Designing an antibody against an ArnR1-like protein

The target is an ArnR1-like winged helix-turn-helix domain-containing protein from unclassified Nitrososphaerota, possibly just one domain of it. The site spans a helical face and the strands beside it, and the binder is an antibody Fv.

Target sequence: MVHNNATVTDTLAIILASATGKGVSDKEIMSRTHLSYNYLLRYLTVLFQNVLIEYDESTNLLTTSEKGKRLLVTCKEIRKFIH

Starting design: VH: EVQLQESGPSLVKPSQTLSLTCSVTGDSVTSGYWSWIRKFPGNKLEYMGYILTDGRAYYHPSLKSRISITRDTSKNQYYLQLNSVTTEDTATYYCARLQQAYWGQGTSVTVSS VL: DIVLTQSPATLSVTPGDSVSLSCRASQSREIDVHWYQQKSHESPRLLIKYTSTLESGIPSRFSGSGSGTDFTLSINSVETEDFGMYFCQQLDPYRYTFGGGTKLEIK

Computed backbone of the complex, before any changes:
């Protein structure tokens, strides 16, 4: 499956937005993004490498980090400015 | 370049606590997620857990009752503490940056009487 | 929960041979794997990321392939420096899940 750069950026934002608050399972993120599992893992690897998301193995929930929340705010402001 | 170096005792007696240090250079311990991994005799690798940028840690459930990962930001180090060790904890212990190809050299720890 | 089964456990070859190492996942969801090489007294070295992407600085004689749950590391024309252990790792955003390894040794 091939993704373009615009789609990649949007997908990362959807994952981060989905995982705010108490967190979400990988299955819920797959439902919201329509990603296959292997592509979800590729996106999550990038998010972990950049400390944008967290995972607690005891709950199996993914949670957007404080840095990830700040990035989401910045992305929303840029989108408002453009359109 | 990020470099990691493990240090600590090579021999620990059963029922004691294993304490290891990872010294990080080239990056701040507060800028990444930092993990501990061990390799058993027979070459099986086991992930143990990681510490977050704010000092919280998440652990593999099988170890949760006896593991602690902490840090000292002023020394740019993070630590493994594994309580109540047995001979089954004999392994080479590695520190590593989570989801990246930065690994320490490893330190061999034997648990025996 | 995923078990990665590597086969064969040991592969004995002569330098110049071309070889393939297998890694299979125990579950039905499609995954990706990374491949690592580990020589005696060294830390693991990343060779292939995301099933088929060659890591920078790794010789082109290494390649990865596969999809779903069945993956292969290929080495064209094995060199003496290639002998050692090879591990596949399920791409896991928060921890490492490794196969049991394949030992590549001189025949």
């Amino acid at each position: 499956m091939v993704h373009n750069n615009a789609t990649v950026t949007d997908t990362l934002a959807i994952i981060l937005a989905s995982a705010t608050g108490k967190g979400v399972s990988d299955k819920e993120i797959m439902s919201r993004t329509h990603l296959s599992y292997n592509y979800l893992l590729r996106y999550l690897t990038v998010l972990f490498q950049n400390v944008l998301i967290e995972y607690d193995e005891s709950t199996n929930l993914l949670t957007t980090s404080e840095k990830g929340k700040r990035l989401l705010v910045t992305c929303k402001e840029i989108r408002k400015f453009i359109h | 370049e990020v470099q990691l170096q493990e240090s600590g005792p090579s021999l620990v007696k059963p029922s004691q606590t294993l304490s290891l240090t990872c010294s990080v250079t080239g990056d701040s311990v507060t800028s990444g997620y930092w993990s501990w991994i061990r390799k058993f005799p027979g070459n099986k690798l086991e992930y143990m857990g990681y510490i977050l940028t704010d000092g919280r840690a998440y652990y593999h459930p099988s170890l949760k009752s006896r593991i602690s990962i902490t840090r000292d930001t002023s020394k740019n180090q993070y630590y493994l503490q594994l309580n109540s060790v047995t001979t089954e904890d004999t392994a080479t212990y590695y520190c590593a940056r989570l989801q990246q190809a930065y690994w320490g050299q490893g330190t061999s720890v034997t648990v025996s009487s | 929960d995923i078990v990665l089964t590597q086969s064969p456990a040991t592969l004995s070859v002569t330098p110049g041979d071309s070889v393939s190492l297998s890694c299979r996942a125990s579950q039905s969801r499609e995954i990706d794997v990374h491949w690592y090489q580990q020589k005696s007294h060294e830390s693991p070295r990343l060779l292939i990321k995301y099933t088929s992407t060659l890591e920078s600085g790794i010789p082109s004689r290494f390649s990865g392939s596969g999809s779903g749950t069945d993956f292969t590391l290929s080495i064209n024309s094995v060199e003496t420096e290639d002998f050692g252990m090879y591990f596949c790792q399920q791409l896991d955003p928060y921890r490492y899940t490794f196969g049991g390894g394949t030992k590549l040794e001189i025949k």

All structures and outcomes here are computed, and none is confirmed by experiment. Numbering runs sequentially along each chain, not by an antibody scheme. Binder residues are marked heavy or light; unmarked residues are the target's.

At the start, the light chain covers target helix residues Y37, N38, L41 and R42. The heavy chain meets Q49, V51 and the stretch from I53 to E57, and both chains touch F48. Each variant is made from, and compared with, the best design so far, called the working design.

Q: Does heavy Y50R with light Y50D/R95T confer improved recognition of the target?

A: No, predicted recognition worsens greatly. Beforehand, heavy Y50 hydrogen-bonds to the Y55 backbone, light Y50 rests on R42, and light R95 grazes E57. The variant cannot be placed reliably on the target, so its contacts are unknown and no single change can be blamed.

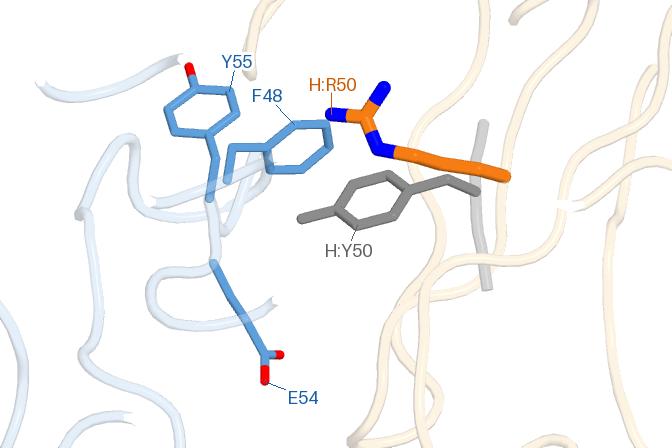
Heavy Y50R near target F48, E54 and Y55, with the old side chain gray, the new one orange and target residues blue. Only one of the repeated predictions is pictured each time, with dashes for its possible hydrogen bonds; some don't hold up in repeat predictions, and the text doesn't count them.

Q: What does heavy Q99V with light D32I do to binding?

A: It impairs predicted binding. Heavy position 99 trades a backbone hydrogen bond to Q49 for packing, and light position 32 trades its salt bridge with R42 for packing. The binder shifts, and light Y50 leaves R42. New heavy-chain contacts with E54, D56 and E57 apparently do not make up for these losses.

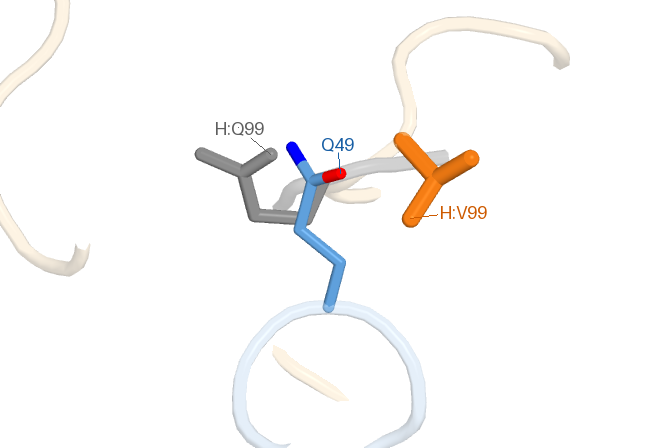
Heavy Q99V beside target Q49, with the old binder laid onto the new pose.

Q: Does light R95L improve binding to the target?

A: No, it makes predicted binding much worse, and no dependable pose emerges. This CDR-L3 arginine only brushes E57, too little contact to explain the drop. Its positive charge may matter near the acidic target residue, an attraction leucine cannot supply.

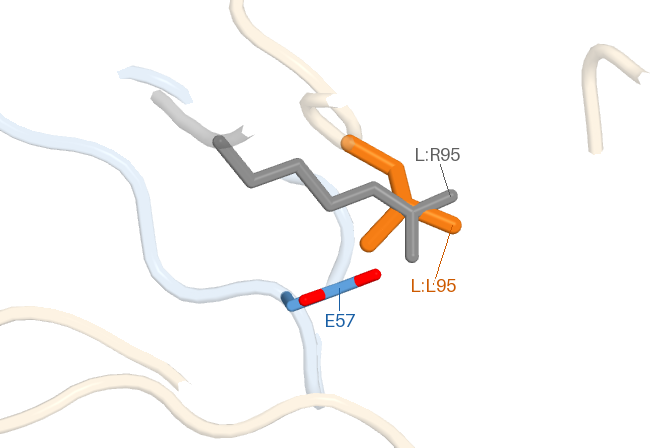
Light R95L beside target E57, with the variant laid onto the earlier pose.

Q: Say whether light T53E/L91N/D92M raises binding.

A: It does in the prediction, and this becomes the working design. Light E53 in CDR-L2 forms a salt bridge with R42, where threonine had no steady contact. In CDR-L3, light N91 keeps leucine's contact with L41 but not R42, and light M92 just reaches Y37. The added charge pair is a plausible cause, though it is not tested alone.

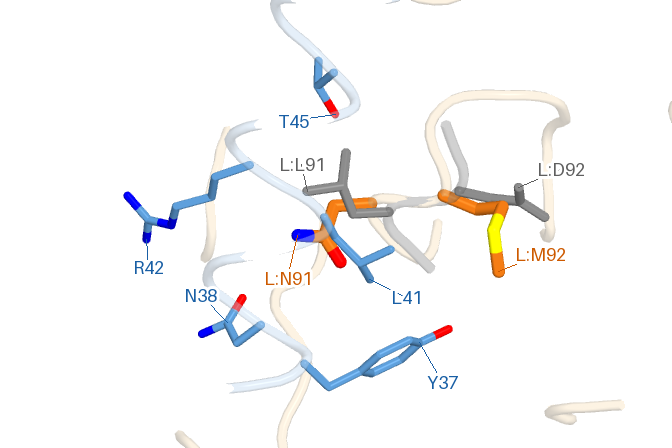
Light L91N/D92M with target Y37, N38, L41, R42 and T45.

Q: How would heavy R56E with light Q27T/R29K change engagement with the target?

A: It sharply weakens modelled engagement. In the working design, heavy R56 forms a salt bridge with E54, while light R29 lies against Y37 and light Q27 skims it. The variant has no trustworthy pose. Repulsion between heavy E56 and target E54 is a reasonable guess, but the light changes may contribute.

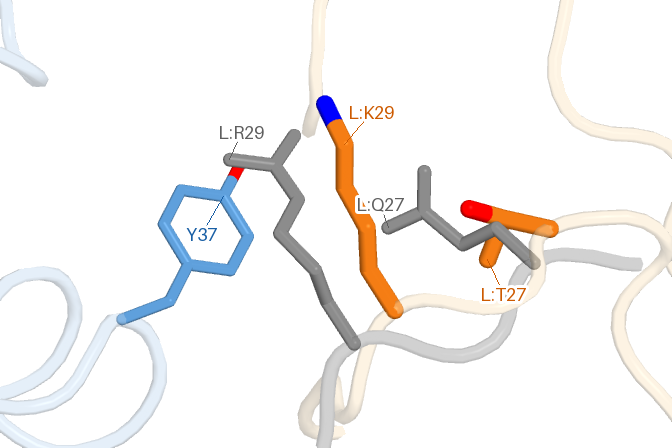
Light Q27T/R29K beside target Y37, with the variant laid onto the earlier pose.

Q: Does light D32E confer improved recognition?

A: No; predicted recognition is essentially unaffected, and the change is not kept. The longer acid in CDR-L1 preserves the salt bridge with R42, while the hydrogen bond to N38 becomes a packing contact. Charge may matter more here than exact length.

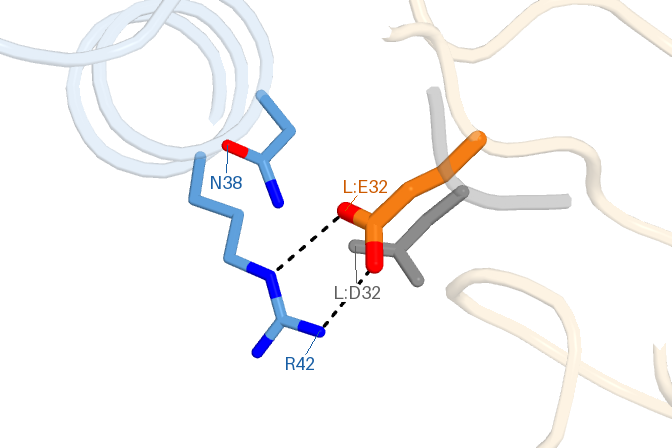
Light D32E with target N38 and R42.

Q: Explain what light R29V does to binding.

A: It severely impairs predicted binding. Light R29 in CDR-L1 lies against Y37, and with valine the binder cannot be positioned with confidence. A long, charged side chain can stretch across an aromatic ring, which short, branched valine probably cannot imitate.

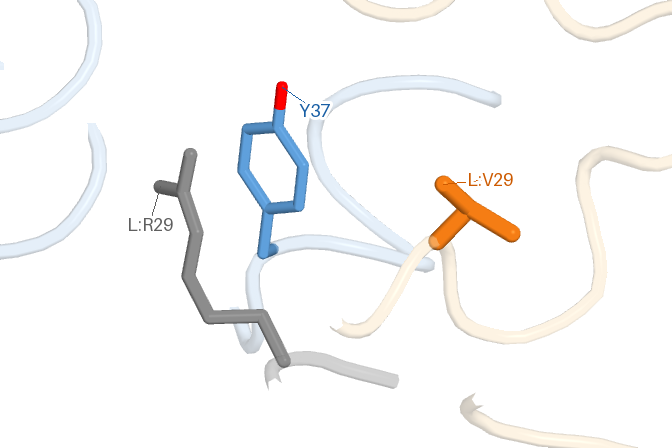
Light R29V beside target Y37, with the variant laid onto the earlier pose.

Q: Does heavy L52V improve binding?

A: Yes, predicted binding improves, and the change is carried forward. Leucine and valine both sit against E54 from CDR-H2, so the local contact does not explain the gain. Elsewhere, light N91 acquires a hydrogen bond to N38, perhaps because the smaller side chain lets the interface settle.

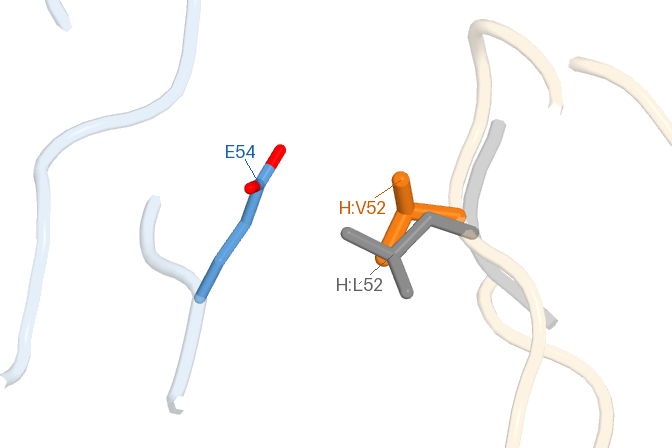
Heavy L52V beside target E54.

Q: Say whether heavy Y33W with light Y50F/Y94L raises binding.

A: It doesn't; it lowers predicted binding steeply. Heavy Y33 in CDR-H1 nestles against F48, V51 and I53 and hydrogen-bonds to the I53 backbone, whereas tryptophan retains only F48. Light L94 keeps Y55 but loses F48, and light F50 still meets R42. Heavy Y50, V52 and Y58 also lose strand contacts, suggesting that the disruption spreads.

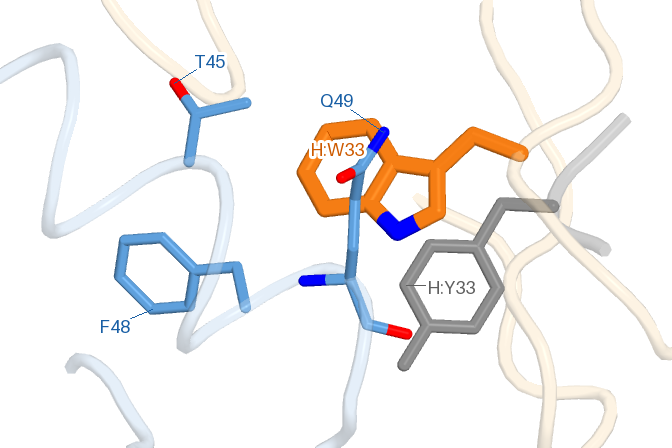
Heavy Y33W with target T45, F48 and Q49, the old binder laid onto the new pose.

Q: How would heavy T53S change engagement?

A: It greatly weakens computed engagement. Threonine in CDR-H2 presses on V51, which serine, lacking a methyl group, hardly reaches. Heavy V52 and Y58 also lose their hold on E54. The methyl probably helps seat the whole loop against the strand.

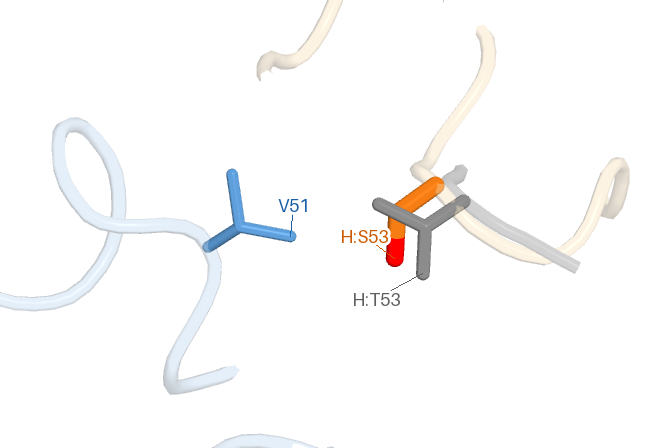
Heavy T53S beside target V51.

Q: Does heavy S31D with light D32F confer improved recognition?

A: No, predicted recognition is far worse. Heavy position 31 loses a marginal contact with V51. Light F32 lies against L41 and R42 but gives up aspartate's hydrogen bond to N38, and light N91 loses its bond to N38 too. Hydrophobic bulk seems a poor substitute for these polar contacts, although the heavy change may share the blame.

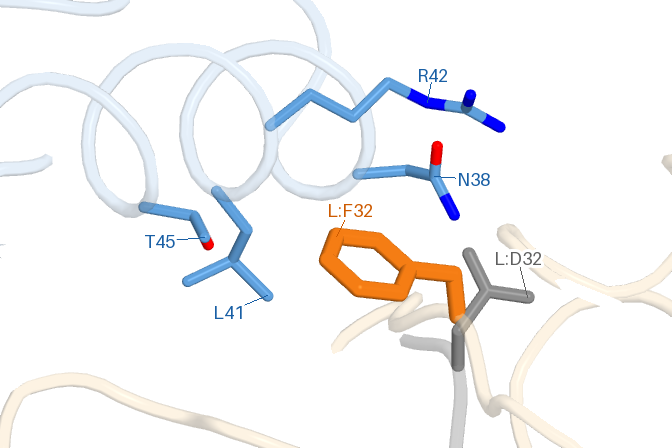
Light D32F with target N38, L41, R42 and T45.

Q: Explain what heavy Q99V with light Y50R does to binding.

A: It enhances predicted binding, and both changes enter the working design. Heavy V99 in CDR-H3 replaces a backbone hydrogen bond to Q49 with packing against F48 and Q49. Light R50 touches R42 as tyrosine did, but brings like charges together, and the light E53 salt bridge to R42 disappears. Covering F48 may outweigh that cost. Neither change is isolated, however, and heavy Q99V fares worse in its earlier pairing with light D32I.

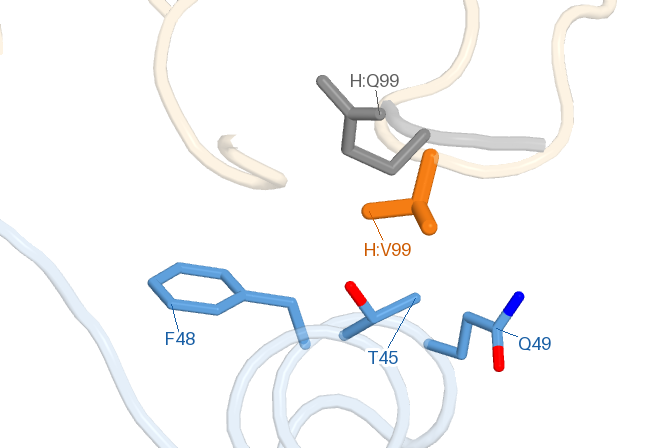
Heavy Q99V with target T45, F48 and Q49.

Q: Does heavy Y33I/V52N with light N91Y improve binding?

A: No, it makes predicted binding much worse. Heavy I33 meets Q49 instead of F48, V51 and I53. Heavy N52 leaves E54 for F48 and its backbone, and light Y91 bonds to T45 instead of N38. The binder moves, and heavy Y50 and Y58 lose their strand hydrogen bonds, for which the new bonds appear not to compensate.

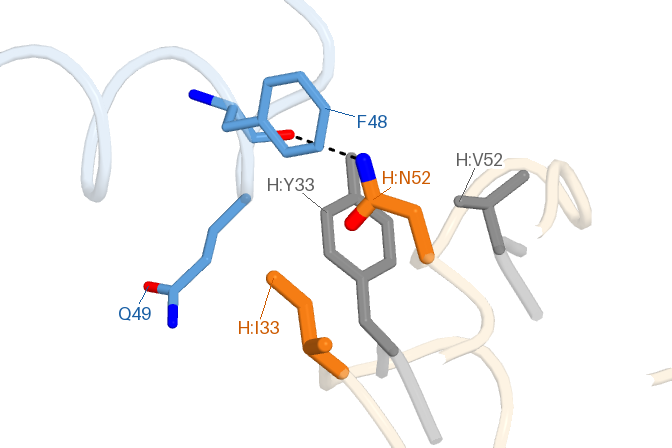
Heavy Y33I/V52N with target F48 and Q49, the old binder laid onto the new pose.

Q: Say whether heavy V99I with light Y94G raises binding.

A: It doesn't; predicted binding is flat, and the working design stands. Heavy I99 keeps F48 and touches T45 in place of Q49. Light Y94 contacts L44, F48, Y55 and L62, whereas glycine merely grazes Y55. The contacts do not explain why this costs so little; the ring may be dispensable, or isoleucine may offset its loss.

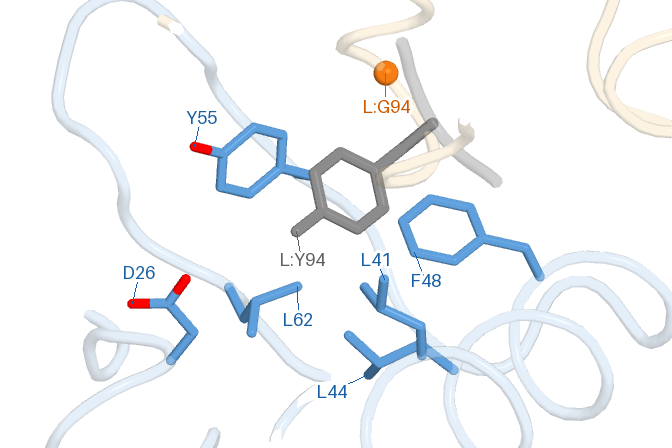
Light Y94G with target D26, L41, L44, F48, Y55 and L62.

Q: How would heavy Y50F change engagement?

A: It weakens predicted engagement drastically. Removing the hydroxyl removes the hydrogen bond to the Y55 backbone, and the remaining ring makes no lasting contact. Heavy Y33 also lets go of I53, and heavy V52 of E54. The hydroxyl likely keeps the heavy chain aligned with the strand.

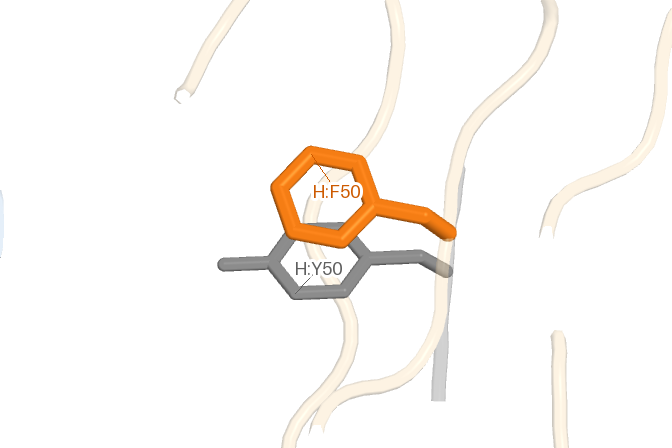
Heavy Y50F, with the old binder laid onto the new pose and no target residue near enough to draw.

Q: Does heavy V99T confer improved recognition?

A: No; modelled recognition is about the same, so valine stays. Threonine has a similar branched shape and keeps the F48 contact while dropping Q49. This suggests that shape and reach toward F48 count for more than strict hydrophobicity.

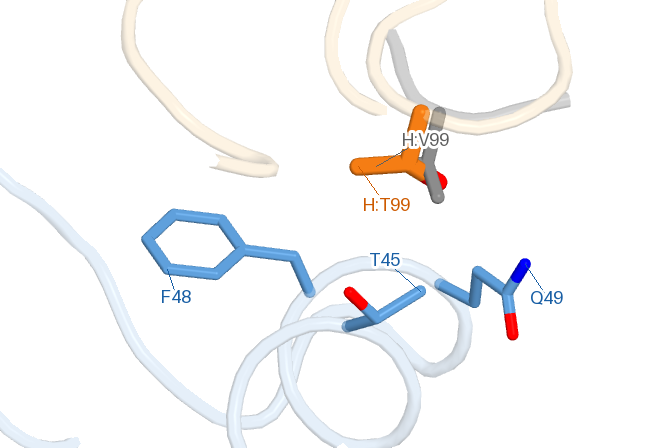
Heavy V99T with target T45, F48 and Q49.

Q: What does heavy Y50W/Y59R with light R29W do to binding?

A: It badly impairs predicted binding. The changes replace the heavy Y50 bonded to the Y55 backbone, the heavy Y59 at the fringe of E57, and the light R29 lying on Y37. No reliable pose results. Heavy 50 and light 29 are each sensitive when changed alone, so either could be responsible.

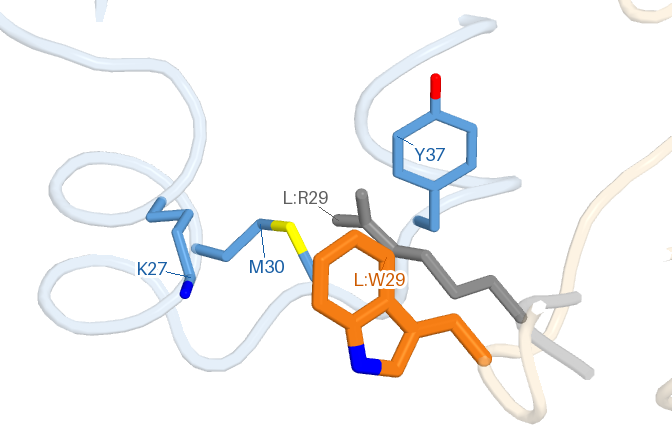
Light R29W with target K27, M30 and Y37.

Q: Does heavy Y33T with light R50Y/N91F improve binding?

A: No, predicted binding becomes far worse. Heavy T33 only skims Q49, giving up tyrosine's packing and its bond to the I53 backbone. Light F91 loses the N38 hydrogen bond and just brushes L41 and T45, while light Y50 stays on R42. The binder shifts and heavy Y50 and Y58 lose their strand bonds, a pattern shared by the other variants that replace heavy Y33.

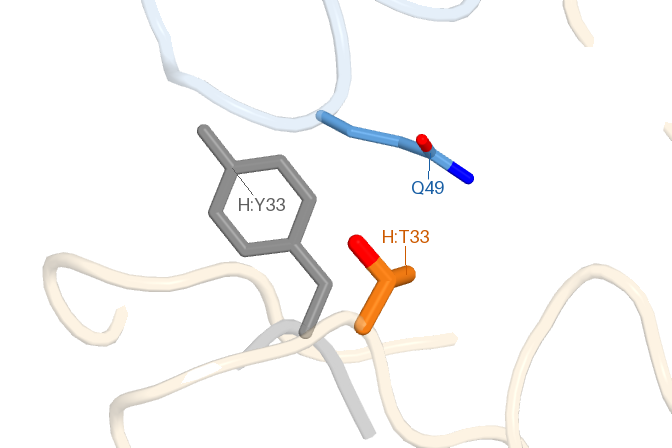
Heavy Y33T beside target Q49, with the old binder laid onto the new pose.

The best design carries heavy L52V/Q99V and light Y50R/T53E/L91N/D92M. It is predicted to bind far better than the start, and its interface is modelled with confidence.

Final design: VH: EVQLQESGPSLVKPSQTLSLTCSVTGDSVTSGYWSWIRKFPGNKLEYMGYIVTDGRAYYHPSLKSRISITRDTSKNQYYLQLNSVTTEDTATYYCARLVQAYWGQGTSVTVSS VL: DIVLTQSPATLSVTPGDSVSLSCRASQSREIDVHWYQQKSHESPRLLIKRTSELESGIPSRFSGSGSGTDFTLSINSVETEDFGMYFCQQNMPYRYTFGGGTKLEIK

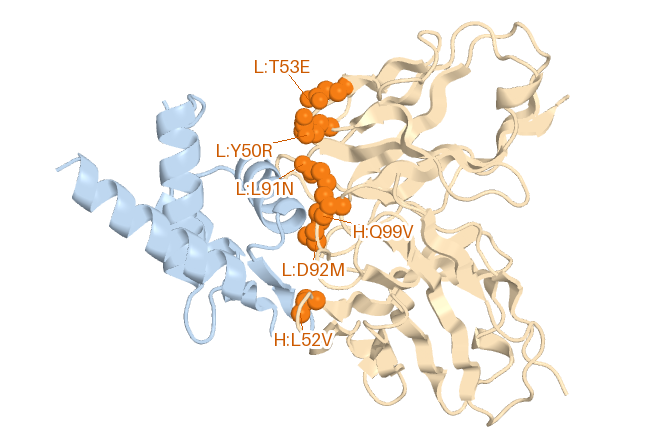
The whole final complex, with the target pale blue, the binder pale orange and side chains that differ from the start as orange spheres.

Along the target strand, the predictions favor hydrogen-bonding tyrosines: heavy Y50 to the Y55 backbone, heavy Y33 to the I53 backbone, and heavy Y58 to E54. The evidence is direct for heavy Y50, whereas heavy Y33 is changed only in combinations and heavy Y58 is untested. Nearby, they favor small branched side chains, heavy V52 against E54 and heavy T53 against V51. Heavy 99 accepts valine or threonine against F48.

The target's acidic residues appear to suit arginine, with heavy R56 paired to E54 and light R95 to E57 in the final design. On the helix, the predictions favor light R29 over Y37, an acid at light 32 facing R42, and probably light N91 bonded to N38. They argue against removing the heavy Y50 hydroxyl or the heavy T53 methyl, and against hydrophobic replacements at light 29, light 95 and, less certainly, light 32. They also disfavor changes that gain contacts elsewhere at the price of the hydrogen bonds along the strand.